User: The target is an HTH arsR-type domain-containing protein from Actinomycetes.

Target sequence: MSNQDACTPGSSPPPLLDADEAAALAAAFKAVGDPTRLRLLHLIAAHDGGEACVCDLTAAFDLAGPTISHHLRVLREAGLVTGDRRGTWIYYRVRPDALAALSRVLLMEGVPA

Starting antibody Fv, with each chain (H: heavy, L: light) numbered sequentially: VH: QVQLQESGPGLVKPSETLSLTCTVSGYSITSGGSWNWIRQPFGKGLEWMGYIDYRGDTYFNPSLKNRVTISRDTSKNQFSLKLSSVTAADTAVYYCAREDWDRGLLYWGQGTTVTVSS VL: DIQMTQSPSSLSASVGDRVTITCRASQDISGYLNWYQQKPGKAPKLLIYYTDSLHSGVPSRFSGSGSGTDYTFTISSLQPEDIATYFCQQYLMLPLTFGGGTKLEIK

Folding the sequences together gives this model.
Amino acid sequence: MSNQDACTPGSSPPPLLDADEAAALAAAFKAVGDPTRLRLLHLIAAHDGGEACVCDLTAAFDLAGPTISHHLRVLREAGLVTGDRRGTWIYYRVRPDALAALSRVLLMEGVPA
Amino acid sequence: QVQLQESGPGLVKPSETLSLTCTVSGYSITSGGSWNWIRQPFGKGLEWMGYIDYRGDTYFNPSLKNRVTISRDTSKNQFSLKLSSVTAADTAVYYCAREDWDRGLLYWGQGTTVTVSS
Amino acid sequence: DIQMTQSPSSLSASVGDRVTITCRASQDISGYLNWYQQKPGKAPKLLIYYTDSLHSGVPSRFSGSGSGTDYTFTISSLQPEDIATYFCQQYLMLPLTFGGGTKLEIK
């Protein structure tokens, strides 16, 4: 039993999204696909200057144990946050370029309607 | 890659000021990170002394009681340590190091030994 | 200041043994803990950062674990080149502080 609904020979198919780029975007979507991590990203962005120290982030959530440090690690490994030491503490910032990349993919920018 | 190299006198007399310079290559000290001094007395643990960050702001270990000054020369891509009123207790190997925010003290110089002796 | 208490201070083991070193912080450091290897006359070399992340080029026989105040460093199968002193270090807050070190020797 064979199916001969073949495409027109010689057509150039649209390029696939680059495999490495797709993997990075998928990892970032998985990282934001958690209610606590979404709230954490929002909290960081909402702080004055768009930066929050790790002490303020830990204090803001009513969560048991080391949960905030785990979530920050997931966001960091996914490339969604960056940091900087300022005085005593590390301050976290959301990476706007990373969020913009996710937004562009969800809006299908560059894909004809 | 980022490379750090300490330089300065290996012998300092008691009550004088210890002065060391760290020369950085492969990365501009104004581009990011914190630029640290750490010391290690022979056969003993490591002690963080302070840093100057990429913006030029300084922070020091309170245990050193304001004896520490850290400065930089951005045109030479160097940062420097001054430790005043030294005693024999300040004899140690001195390291410069760059802190990376997510990995901590990642890039270290080779260290330079400073002996405080009359 | 956050004090780091490292144990044991020295350790002797045979090639192939599993080696475990511990660090306890005086307060919660939320996983901001590194492990360094230091050979005589050399600067510390980063092995593990943020509790359990292996730095690039570090052999997989090295591992870390822990949370809160209690952290563990493990060498799964000791090799001759692993003779060194090992230090933990917290980087949650200033001053940056180090454990007292563990001198590891081969029997």

All structures and binding effects discussed here are computed, not measured.

What does H:W101N do?

Model: H:W101, in CDR-H3, lies against the target's R76, T82, G83 and Y92. With asparagine, the modelled interaction is about as strong as before, so the starting design remains the incumbent. The small side chain only grazes the target and H:Y54 loses D84, but H:D102 picks up I90 and a hydrogen bond to Y92, which may compensate.

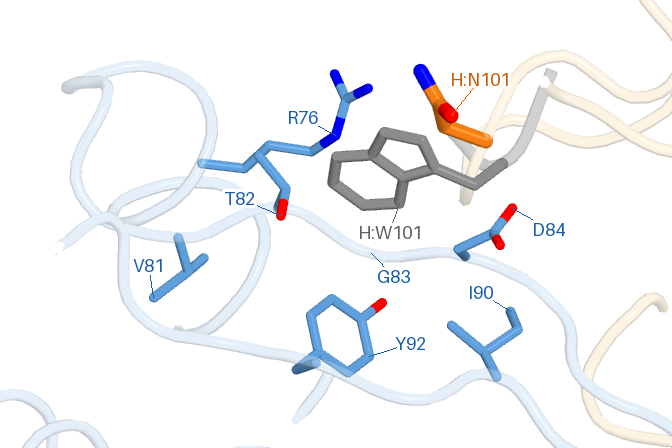
H:W101N near R76, T82, G83 and Y92, with the old side chain gray, the new one orange and target residues blue. Here and below, any dashes link polar atoms that lie close in one sampled model; the description keeps to bonds found in a majority of the models.

User: And H:W101L/L:L96D?

Model: The same tryptophan goes, along with a CDR-L3 leucine that brushes R85. The modelled interaction gets much weaker, and no reliable binding arrangement emerges. Since asparagine is tolerated at H:101, suspicion falls on placing a charge at L:96, though neither edit is isolated.

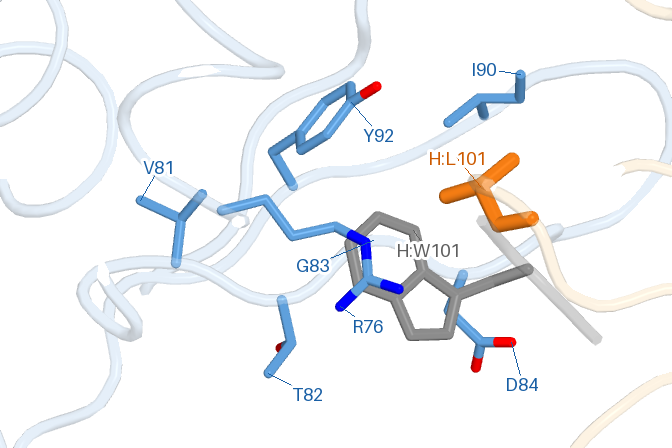
H:W101L among target residues R76, T82, G83 and Y92.

User: What about H:Y59K/L:Y91H?

Model: H:Y59 in CDR-H2 rests on the target's loop residue G87, while L:Y91 in CDR-L3 touches I90 and hydrogen-bonds to R85 through its backbone. This variant has a weaker modelled interaction. Lysine still reaches G87, and histidine keeps the backbone bond but loses I90. These small shifts do not reveal which edit is responsible.

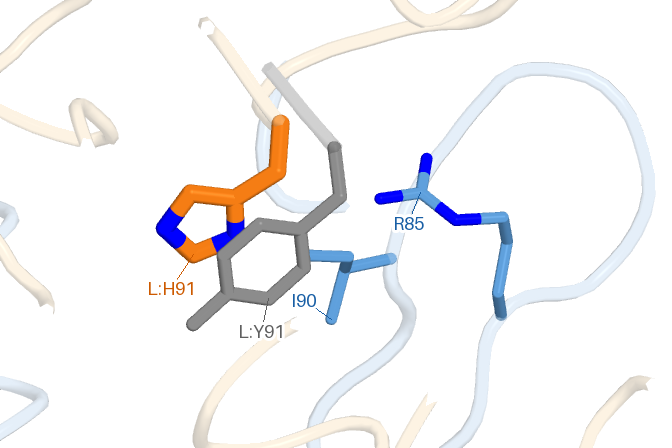
L:Y91H beside the target's R85 and I90.

User: How does L:Y50W/L:L94Y fare?

Model: L:Y50 in CDR-L2 bonds to the S69 backbone and leans on the helix residues R73 and R76. L:L94 in CDR-L3 touches R85, G87 and T88, sharing a backbone hydrogen bond with T88. The pair weakens the modelled interaction sharply. Both hydrogen bonds disappear, and H:Y51 and H:E99 lose their packing against R85. The larger rings may push the partners out of register.

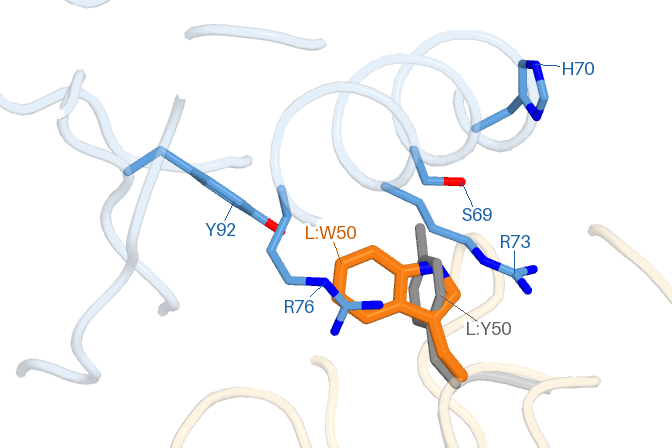
L:Y50W with the target's S69, R73 and R76.

User: What happens with L:S53D?

Model: This CDR-L2 serine hydrogen-bonds to R73. The modelled interaction hardly changes, and the edit is not kept. Aspartate makes a salt bridge with R73 but also sits near the negative E77, so attraction and repulsion plausibly cancel.

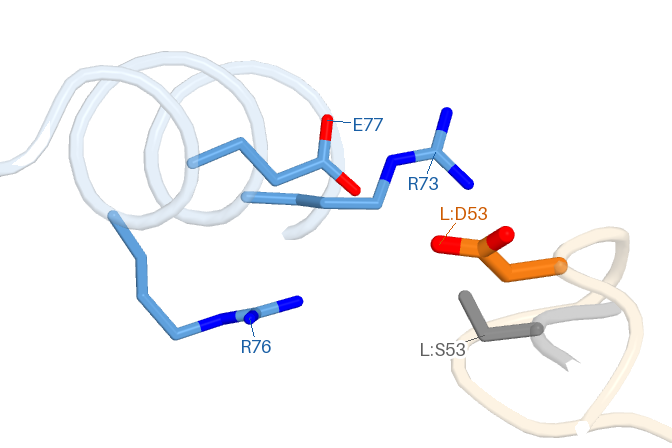
L:S53D near the target's R73, R76 and E77.

User: And H:R55F?

Model: H:R55 in CDR-H2 lies against R86, pairing two positive charges. The swap leaves the modelled interaction essentially level, and the incumbent stays. Phenylalanine keeps the contact without the repulsion, which suggests that the repulsion costs little.

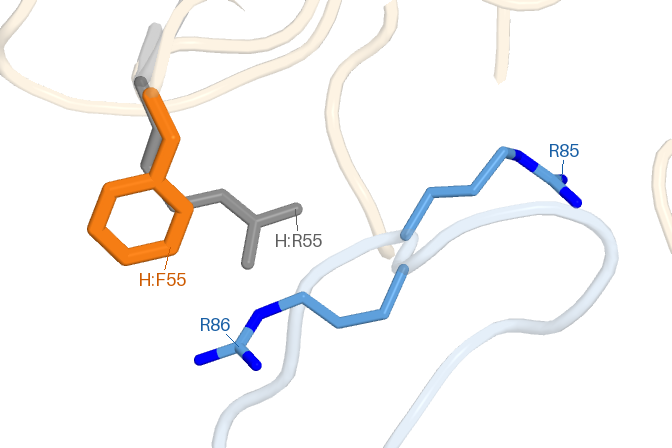
H:R55F beside the target's R85 and R86.

User: What about L:S30Y/L:S53D?

Model: L:S30 in CDR-L1 only skims S69, and L:S53 has its hydrogen bond to R73. The modelled interaction gets stronger, making this variant the incumbent. Tyrosine reaches T58 and G65, and its backbone bonds to S69, while the aspartate again pairs with R73. As L:S53D alone makes little difference, the likely source of the gain is the ring covering more target surface.

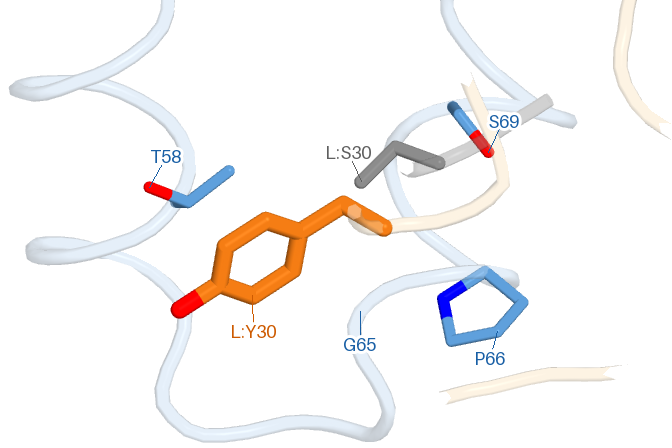
L:S30Y with the target's T58, G65, P66 and S69.

User: How about L:Y49V/L:L92F?

Model: The framework residue L:Y49 has glancing contact with R76 and E77, and L:L92 in CDR-L3 sits against W89. Together the edits strengthen the modelled interaction, and both join the incumbent. Phenylalanine spans V54, T58 and W89, whereas valine only brushes R73. An aromatic ring should suit that largely nonpolar patch, although its share cannot be separated from the valine's.

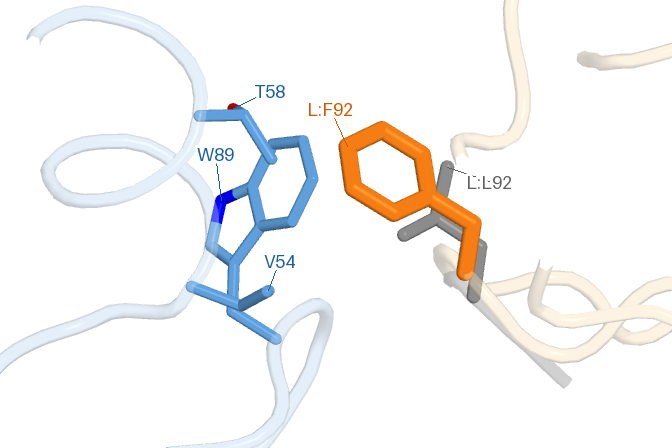
L:L92F among the target's V54, T58 and W89.

User: What does H:W101D/L:Y91I do?

Model: In the incumbent, H:W101 covers R76, Y92 and the strand from T82 to D84, with a hydrogen bond to the G83 backbone. L:Y91 still contacts R85 and I90. The modelled interaction holds roughly steady, so neither edit is adopted. Aspartate makes little contact, and isoleucine keeps only the backbone bond to R85. H:Y54 and H:R55 let go of D84, but H:D102 again takes up I90 and Y92, perhaps making up the loss.

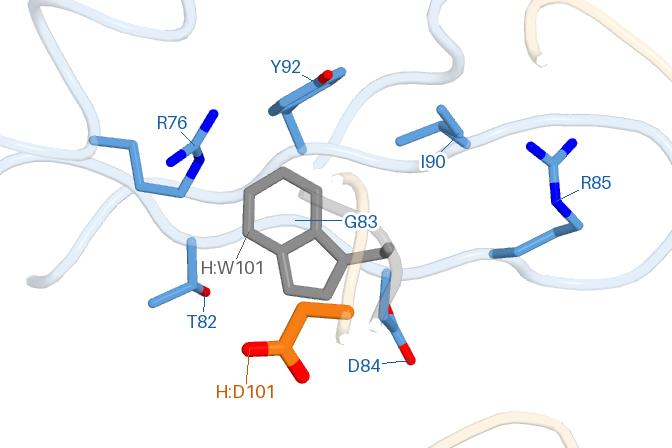
H:W101D near the target's R76, G83, D84 and Y92.

User: And L:Y32D/L:D53N?

Model: L:Y32 in CDR-L1 nestles against V54, S69 and I90 and hydrogen-bonds to the target's Y92. L:D53 has its salt bridge with R73. Here the modelled interaction becomes far weaker, with no dependable placement of the antibody. A short, charged side chain is probably a poor substitute for a ring between valine and isoleucine, though removing the charge at L:53 may contribute.

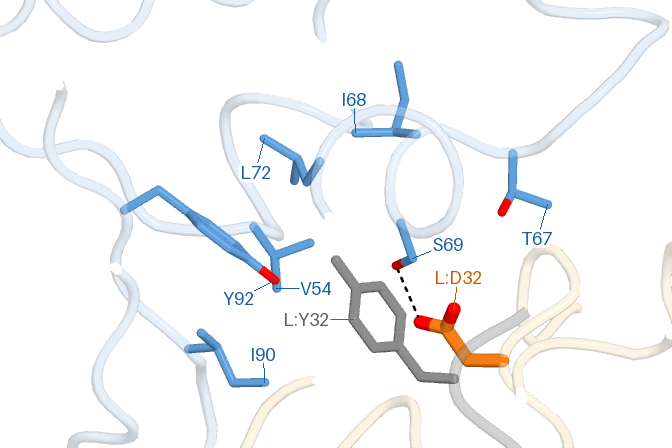
L:Y32D among the target's V54, S69, I90 and Y92.

User: What about H:Y51R/L:D52T?

Model: H:Y51 in CDR-H2 lies along R85 and bonds to the G87 backbone, while L:D52 in CDR-L2 forms a salt bridge with R73. The result is a much weaker modelled interaction. The new arginine bonds to the R85 backbone but brings like charges together, threonine makes no lasting contact, and L:L94 loses G87. Both edits plausibly worsen the charge match with the target's arginines.

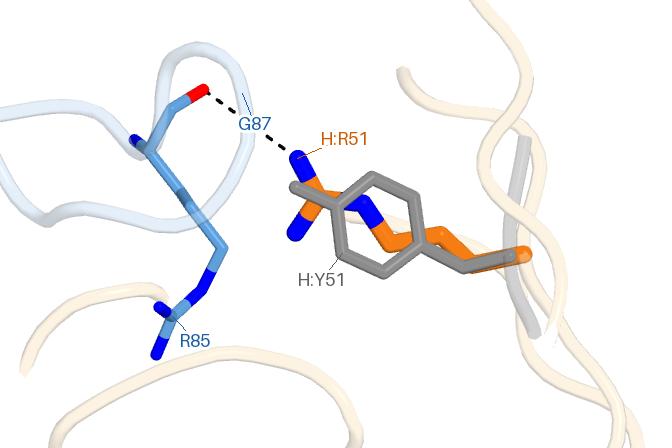
H:Y51R beside the target's R85 and G87.

User: How does L:Y32P/L:D53H do?

Model: These replace the tyrosine that meets V54, S69, I90 and Y92, and the aspartate paired with R73. The modelled interaction weakens greatly. Proline just grazes S69, and histidine scarcely reaches R73 and E77. Losing the ring and its hydrogen bond is a likely cause, but once more L:53 changes alongside it.

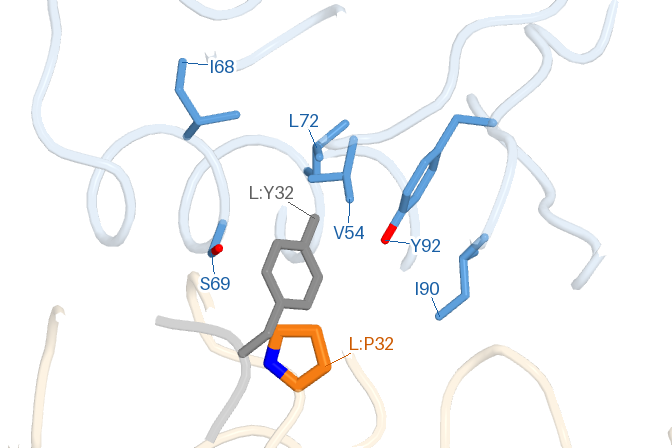
L:Y32P with the target's V54, S69, I90 and Y92.

User: What happens with L:Y50N?

Model: In the incumbent, L:Y50 rests against S69 and R73. This single edit gives a stronger modelled interaction and is carried forward. Asparagine hydrogen-bonds to both residues, and its backbone also bonds to R73. H:R103 now touches R76 despite their like charges, while L:D53 loses its salt bridge and H:W101 its bond to G83. A compact amide seems to fit this polar helix face better than a ring.

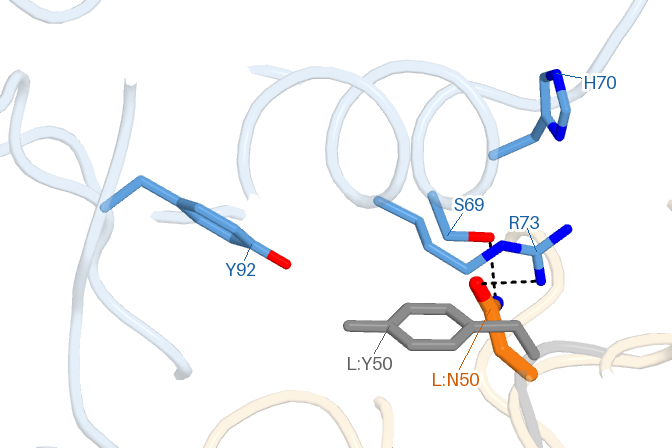
L:Y50N near the target's S69, H70 and R73.

User: And H:R55W?

Model: H:R55 now forms a salt bridge with D84 while remaining near R86. The modelled interaction is neither clearly stronger nor weaker, so the incumbent stands. Tryptophan finds no stable contact, suggesting that the arginine's attraction and repulsion add up to little.

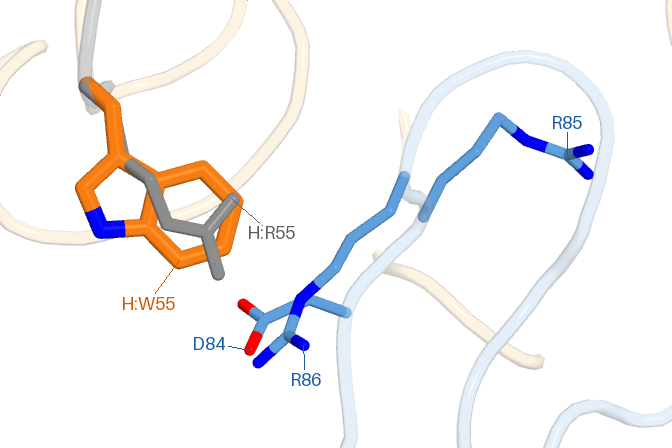
H:R55W near the target's D84, R85 and R86.

User: What about H:R55M/L:G31K?

Model: The arginine between D84 and R86 changes along with a CDR-L1 glycine that lightly touches T67 and S69. The modelled interaction gets weaker. Methionine only skims R86, and lysine lies against T67. L:D53 regains its salt bridge, but L:Y30 loses I68, and L:N50 loses its packing and backbone bond with R73. Since H:55 tolerates other replacements, the lysine disturbing its neighbors is the likelier cause.

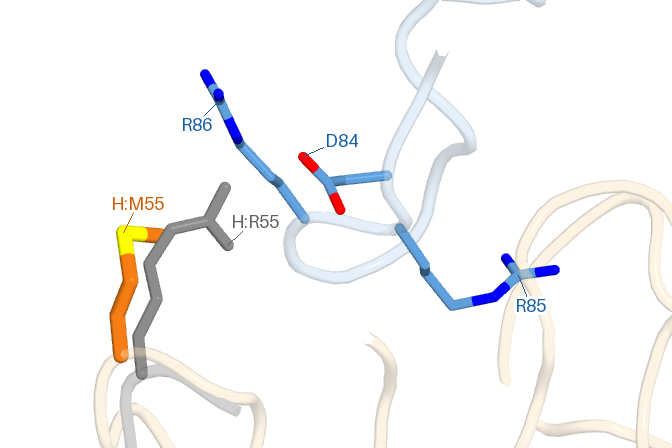
H:R55M beside the target's D84, R85 and R86.

User: How about L:G31D/L:N50Y?

Model: L:G31 sits lightly by T67 and S69, and L:N50 hydrogen-bonds to S69 and R73. This combination weakens the modelled interaction. Aspartate gains a bond to S69, but L:Y32 loses contact there. The restored tyrosine bonds to the S69 backbone and makes no hydrogen bond to R73. Undoing L:Y50N could explain the drop, leaving the aspartate's own effect uncertain.

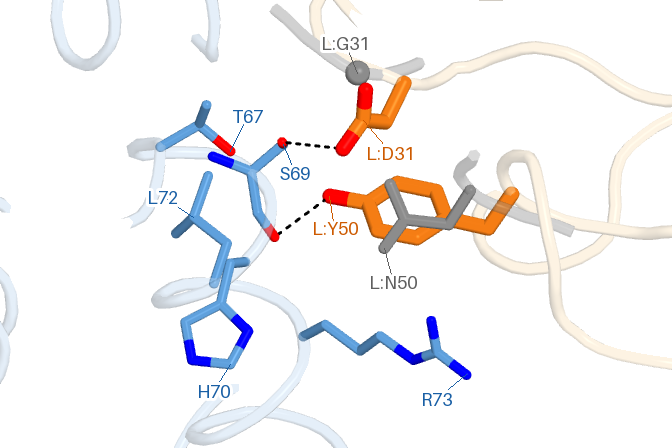
L:N50Y and L:G31D with the target's T67, S69, H70 and R73.

User: What does L:D53Q/L:F92I do?

Model: L:D53 touches R73 near E77, and L:F92 spans V54, T58 and W89. The modelled interaction comes out far weaker. Glutamine hydrogen-bonds to E77, while isoleucine keeps V54 and W89, trades T58 for I90 and adds a backbone bond to R85. Elsewhere, H:Y51 loses its bond to G87 and H:E99 its packing against R85. The interface may be shifting, but this mix of gains and losses does not explain so large a drop.

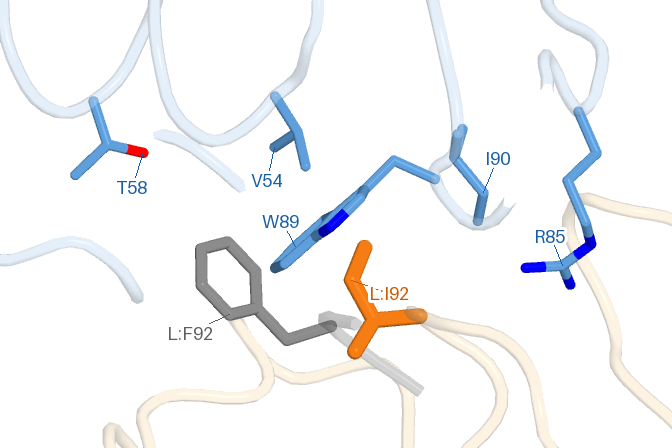
L:F92I among the target's V54, T58, R85, W89 and I90.

User: Which design is best overall?

Model: It is the incumbent carrying L:S30Y/L:Y49V/L:Y50N/L:S53D/L:L92F, with the heavy chain unchanged. Its modelled interaction is much stronger than the starting design's, and its interface is predicted with confidence.

Final sequence: VH: QVQLQESGPGLVKPSETLSLTCTVSGYSITSGGSWNWIRQPFGKGLEWMGYIDYRGDTYFNPSLKNRVTISRDTSKNQFSLKLSSVTAADTAVYYCAREDWDRGLLYWGQGTTVTVSS VL: DIQMTQSPSSLSASVGDRVTITCRASQDIYGYLNWYQQKPGKAPKLLIVNTDDLHSGVPSRFSGSGSGTDYTFTISSLQPEDIATYFCQQYFMLPLTFGGGTKLEIK

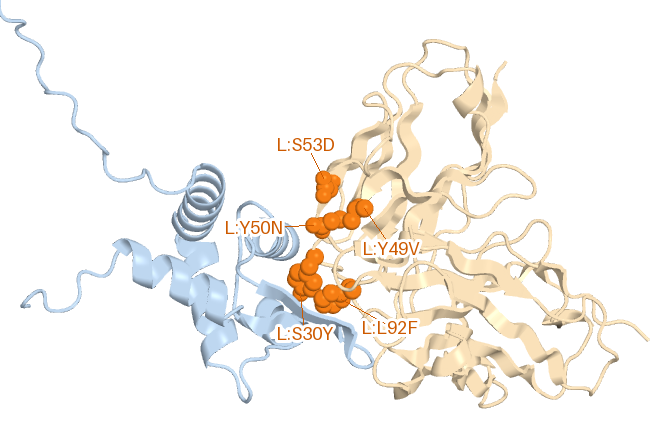
The whole final complex, with the target pale blue, the binder pale orange and side chains that differ from the start as orange spheres.

User: What does this target want from a binder?

Model: The predictions favor aromatic side chains over the patch formed by V54, T58, I68, W89 and I90. L:Y30, L:Y32 and L:F92 supply them, with L:Y32 also bonding to the target's Y92. At S69 and R73, they favor a small hydrogen-bonding side chain, L:N50, with the acidic L:D52 nearby. Aspartate at L:53 adds little alone, although every variant replacing it, always with a second edit, is predicted to bind far more weakly.

Around R85, G87 and T88, the best design keeps the H:E99 salt bridge, the H:Y51 ring and the backbone bonds from L:Y91 and L:L94. H:55 and H:101 appear more forgiving, despite the tryptophan's broad contact.

The predictions discourage removing the ring at L:32, putting a positive charge against R85 at H:51, enlarging L:50 and L:94 together, and introducing charges at L:31 or L:96. These cautions all come from paired edits, so the blame on any single position remains an inference.